# Variants of a minibinder against an HxlR family regulator

The target was an HxlR family transcriptional regulator from Paenibacillus.

Target sequence: MDTNKFKADSRLLFGRWNYDIVKELMNGPKRYSDIKRAVPVTGTTLTDRLRMFEAENLISRHMHPEIPLRVEYALTAKGEALRPMVEAFERWVDQHMDCNE

Starting binder sequence: SRKRMLKKFLRKVLESLMKKYKDNPPMNAFLKEKLKEVEGASAKDLQKIAEEVMDALLKVAPDGKEHEEAFLVLMAIYFEAKDLDEDEKAAKKQ

All structures and outcomes described here were predicted by computation, and none was measured in an experiment.

## 1. A76G

The replacement A76G, in binder helix 4, was predicted to weaken binding severely. The alanine had rested against target F14 and F89, and the glycine design could not be placed reliably on the target. Losing the methyl group probably cost both hydrophobic packing and helix stability. The starting design remained the incumbent.

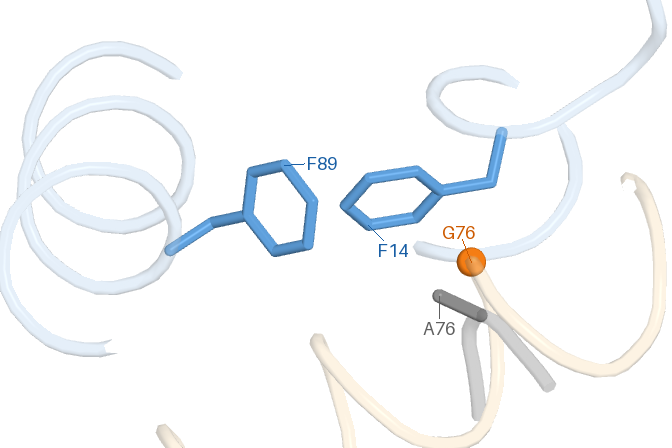
Binder replacement A76G is shown with the old side chain in gray, the new residue in orange, and target F14 and F89 in blue. Here and below, any dashes link polar atoms that lie close in one sampled model; a bond that most other predictions lack is treated as absent in the text.

## 2. D87M

Predicted binding fell sharply with D87M, farther along helix 4. The aspartate had formed a salt bridge with target R16, whereas the methionine design had no dependable binding geometry. A neutral side chain cannot pair with arginine's charge, which may explain the loss.

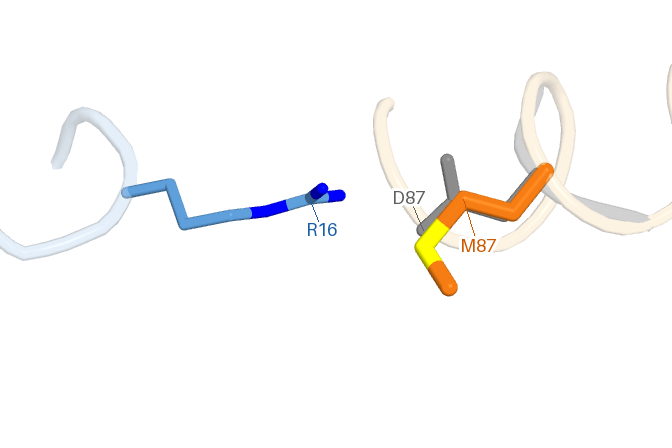
The D87M variant is laid onto the incumbent's pose beside target R16.

## 3. L72S

L72S was predicted to weaken binding. In the incumbent, this helix 4 leucine lay against target F6, M85 and A88; with serine, the arrangement of the complex was uncertain. A small hydroxyl side chain was presumably poor cover for such a nonpolar patch.

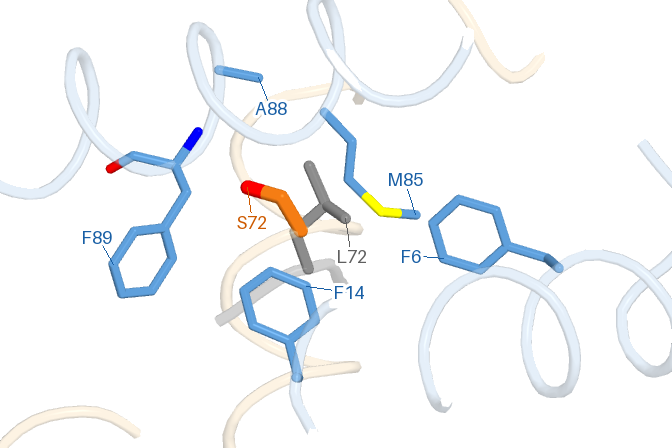
L72S is shown among target F6, F14, M85, A88 and F89.

## 4. L58H

In helix 3, L58H left predicted binding essentially unchanged. Leucine had only grazed target T3, and histidine settled against it. Elsewhere, binder D83 met target R16, while binder K8 stopped packing against target E101. These shifts brought no net advantage, and the incumbent stayed.

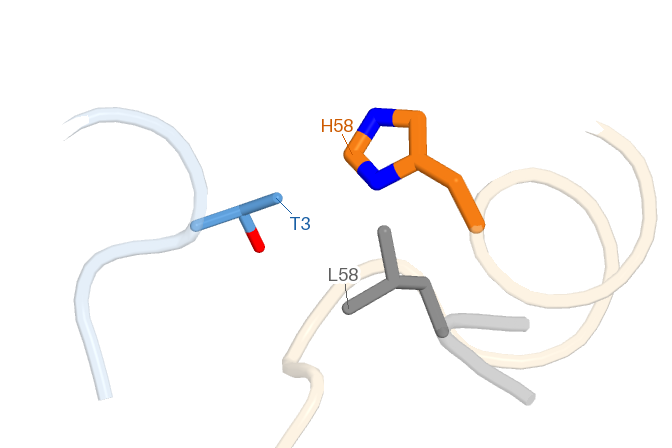
L58H is shown next to target T3.

## 5. K8Y

Weaker binding was predicted for K8Y, in helix 1. The lysine had lain along target M97 and E101, making a salt bridge with the latter. The tyrosine design gave no trustworthy complex, so I could only infer that a flexible, positive side chain suited this spot better than a neutral ring.

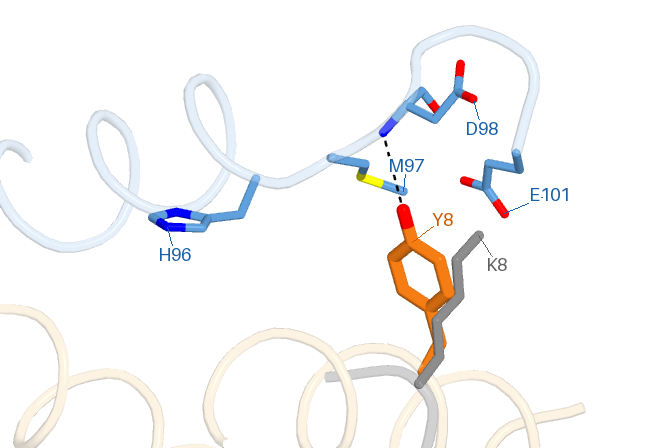
K8Y is shown with target H96, M97, D98 and E101.

## 6. E69T

E69T, in helix 4, made little difference to predicted binding and was not kept. Glutamate had contacted target A88 and W92 and formed a salt bridge with R91; threonine retained only W92. Binder L58 and D83 picked up target T3 and R16, respectively, and binder R2 no longer sat near the like charge of R16, although binder M75 lost target F6. Either the salt bridge was dispensable or these shifts made up for it.

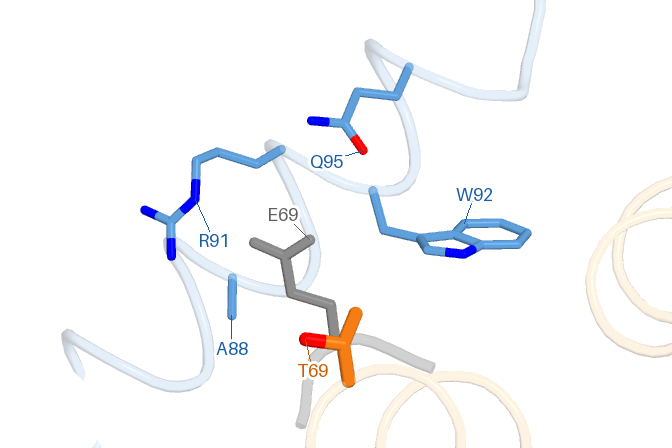
E69T is shown with target A88, R91, W92 and Q95.

## 7. E69L

At the same position, E69L was predicted to weaken binding. Glutamate's contacts with target A88, R91 and W92 gave way to a poorly defined complex. Since threonine had been tolerated, loss of the charge alone seemed an insufficient explanation. A larger, wholly nonpolar group may have fitted poorly beside R91.

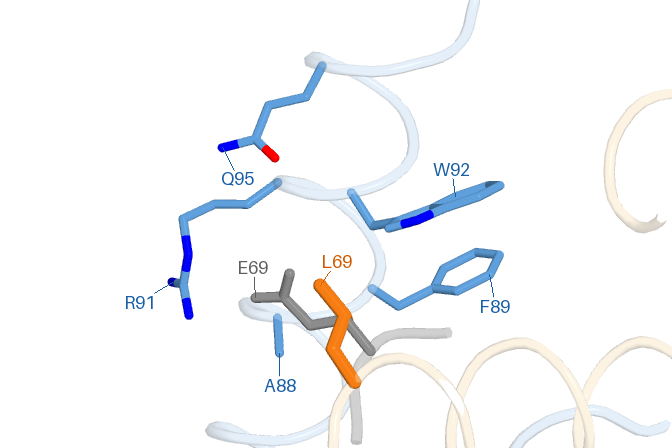
E69L is shown against target A88, F89, R91, W92 and Q95.

## 8. V73M

A large loss of binding was predicted for V73M, also in helix 4. Valine had nestled against target F89 and W92, and no convincing placement emerged with methionine. Both residues are hydrophobic, so shape was the likelier problem: the longer chain may have found no room against those rings.

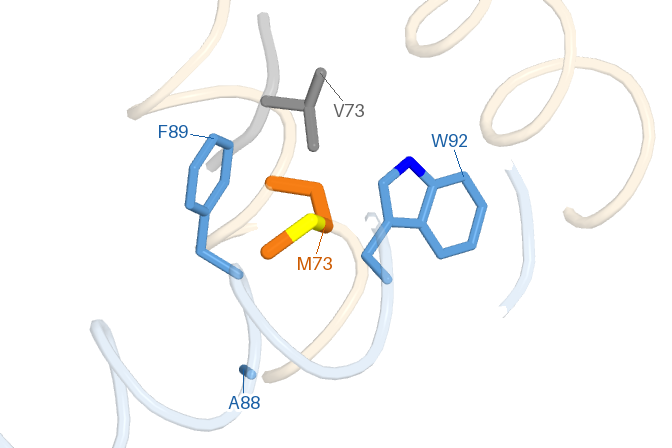
V73M is shown beside target A88, F89 and W92.

## 9. D87Y

D87Y was predicted to weaken binding greatly. The replacement removed the carboxylate that had paired with target R16, and the binder's position became uncertain. An aromatic ring had now fared as poorly as flexible methionine, which pointed to the missing negative charge as the common cause.

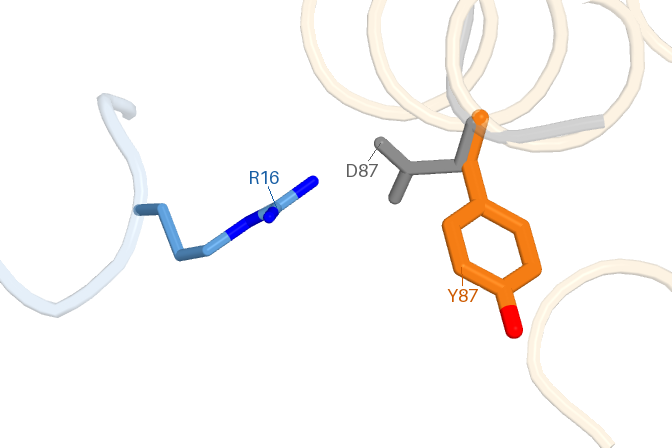
The D87Y variant is superimposed on the incumbent's pose near target R16.

## 10. L72F

With L72F, modelled binding became much weaker. Where leucine had fitted against target F6, M85 and A88, phenylalanine yielded no reliable complex. Hydrophobicity alone was apparently not enough here, and the rigid ring may have held helix 4 away from the target.

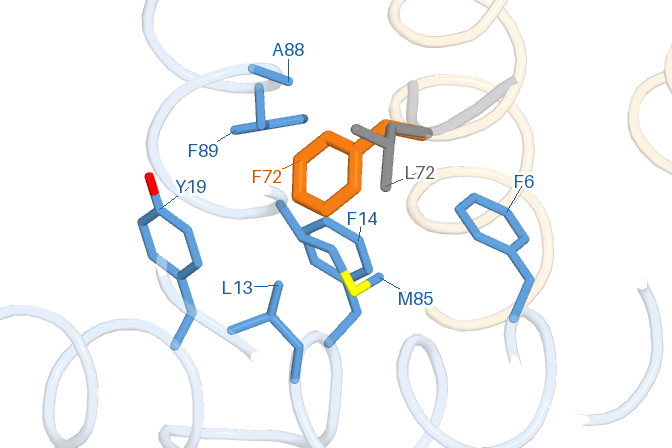
The L72F variant is laid onto the incumbent's pose among target residues including F6, F14, M85, A88 and F89.

## 11. L72R

The L72R design was predicted to bind far more weakly than the incumbent. No credible arrangement took the place of leucine's packing on target F6, M85 and A88. Arginine would have brought extra length and a charge into a nonpolar site, probably at the cost of both crowding and desolvation.

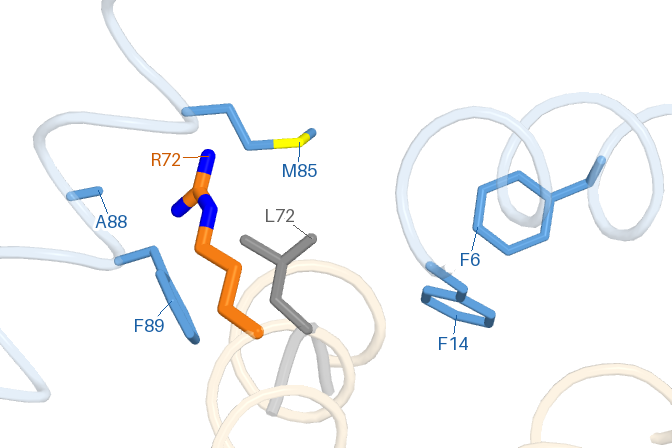
L72R is shown with target F6, F14, M85, A88 and F89.

## 12. L72V

L72V was predicted to strengthen binding greatly, and this design became the incumbent. Valine kept leucine's contact with target F6 but exchanged M85 and A88 for F14 and F89. Binder F9 also reached target F89, and binder Y78 met target K7. My reading was that a compact hydrophobic group let the helix seat better against the aromatic cluster. That fitted the other replacements here, serine being too polar and small, and phenylalanine and arginine too large.

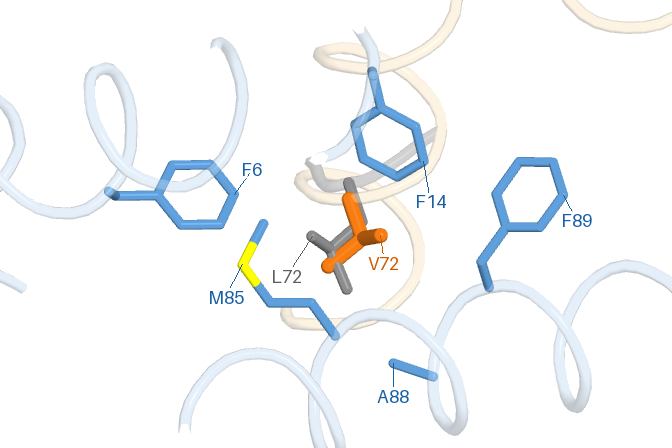
L72V is shown amid target F6, F14, M85, A88 and F89.

## 13. K12G

Made on the incumbent carrying V72, K12G was predicted to weaken binding. The helix 1 lysine had packed against target W92 and M97, whereas glycine scarcely reached W92. Binder F9 lost its contact with that tryptophan too. The lysine's methylene groups had probably served as hydrophobic surface, and glycine may also have loosened the helix.

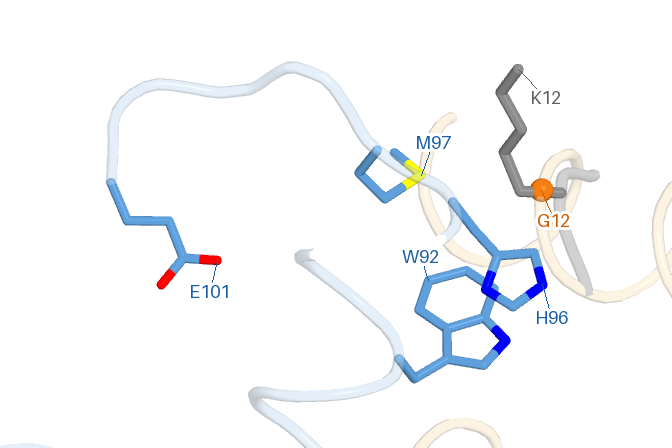
K12G is shown with target W92, H96, M97 and E101.

## 14. K8R

Predicted binding held about level with K8R. Lysine lay against target M97 in this incumbent, and arginine did the same. The position seemed to accept either long, positive side chain, in contrast to tyrosine. Lysine was retained.

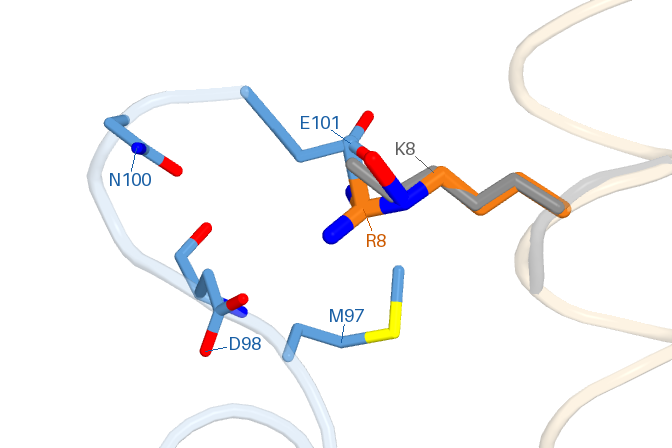
K8R is shown near target M97, D98, N100 and E101.

## 15. E68F

Stronger binding was predicted for E68F, in helix 4, and it joined L72V in the incumbent. Glutamate had merely brushed target R91, but phenylalanine lay against F6, P84, M85 and A88. Binder D63 gained a hydrogen bond to target M1, backbone to backbone, and binder E69 shifted its packing from target W92 to R91. The benefit plausibly came from turning a nearly idle position into cover for a nonpolar patch.

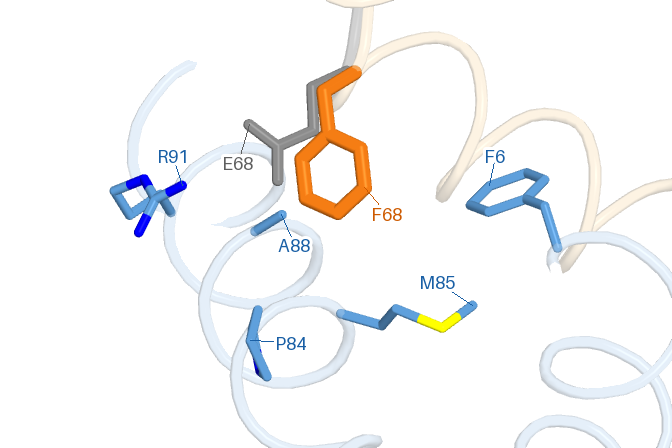
E68F is shown with target F6, P84, M85, A88 and R91.

## 16. F9M

The helix 1 replacement F9M was predicted to strengthen binding and was carried forward. Methionine preserved phenylalanine's contacts with target F89, W92 and M97 but gave up V93. Binder E69 moved its packing back from target R91 to W92, binder V73 lost target F89, and binder D83 gained packing and a backbone hydrogen bond with target R16. The local contacts did not explain the gain, though a flexible chain may have let the wider interface settle.

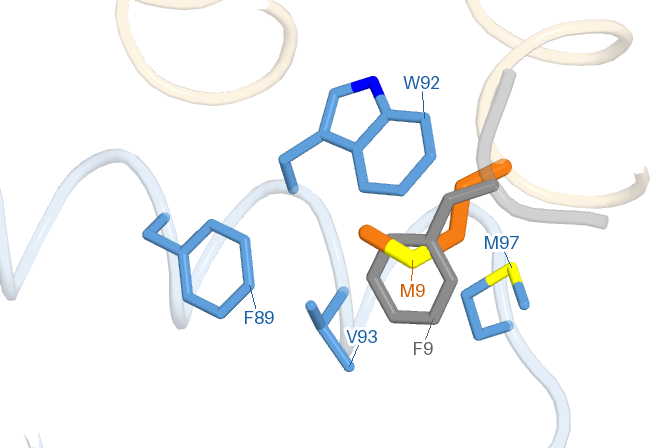
F9M is shown against target F89, W92, V93 and M97.

## 17. M9W

M9W lowered predicted binding relative to the new incumbent, so methionine stayed. Tryptophan touched the same target residues, F89, W92 and M97, while binder K8 lost target M97 and binder L58 gained target T3. Methionine had now outranked both aromatic residues, suggesting that rigid bulk fitted less comfortably here.

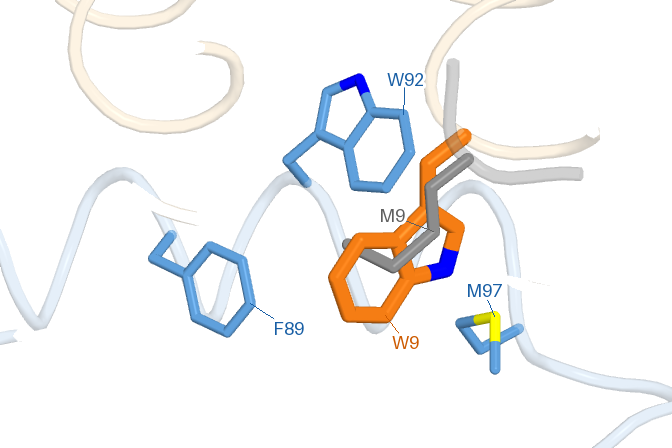
M9W is shown beside target F89, W92 and M97.

## 18. E69F

E69F was predicted to weaken binding drastically and was not adopted. Glutamate had packed against target A88 and W92 and paired with R91. With phenylalanine, the binder took a different pose, placing the ring against target F6, L12, L13, N18, F53, L58 and L82. These contacts belonged to another arrangement and were no sign of a better fit. As with leucine, a large nonpolar group seemed ill suited to the original site.

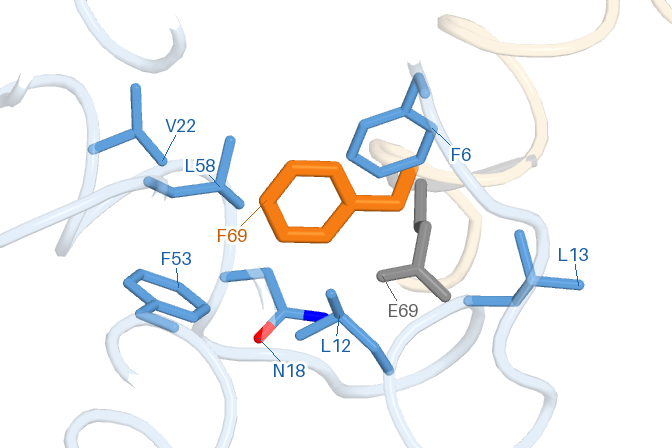
E69F is shown with the old binder laid onto the new pose, among target F6, L12, L13, N18, V22, F53 and L58.

## The best design and what the target wants

The best design carried L72V, E68F and F9M. Its interface was modelled with confidence, and it was predicted to bind far more strongly than the starting design.

Final binder sequence: SRKRMLKKMLRKVLESLMKKYKDNPPMNAFLKEKLKEVEGASAKDLQKIAEEVMDALLKVAPDGKEHFEAFVVLMAIYFEAKDLDEDEKAAKKQ

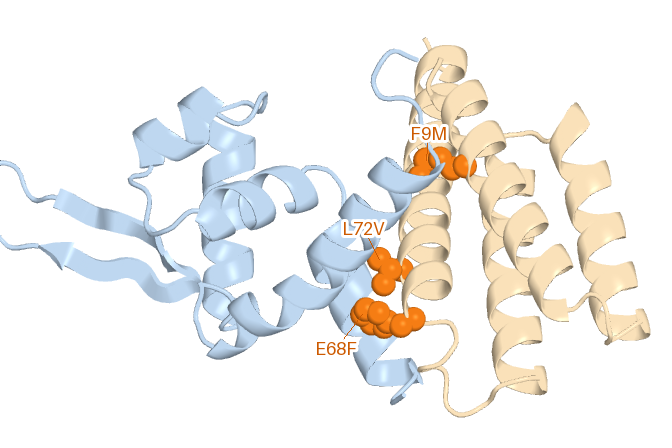
The whole final complex is shown with the target in pale blue, the binder in pale orange, and the changed side chains M9, F68 and V72 as orange spheres.

The predictions favored a closely fitted hydrophobic face on binder helix 4, laid across target F6, F14, M85, F89 and W92. Its center did best with compact nonpolar residues: valine at binder positions 72 and 73, and alanine at 76. Larger groups sat around them, with binder F68 covering target F6, P84, M85 and A88. Binder F71, M75 and F79 lined the target's N-terminal segment, although they were never varied.

On binder helix 1, the predictions preferred flexible methionine at 9 against target F89, W92 and M97, lysine over glycine at 12 beside target W92, and lysine or arginine at 8 near target M97 and E101. They also favored aspartate at binder 87, which paired with target R16, as did binder D83 and E86 in the final complex. Binder position 69 accepted glutamate or threonine, and 58 either leucine or histidine.

The binder choices to avoid, according to these predictions, were glycine at 12 or 76, a polar or bulky group at 72, a longer chain at 73, aromatic rings at 8 or 9, large nonpolar residues at 69, and loss of the negative charge at 87.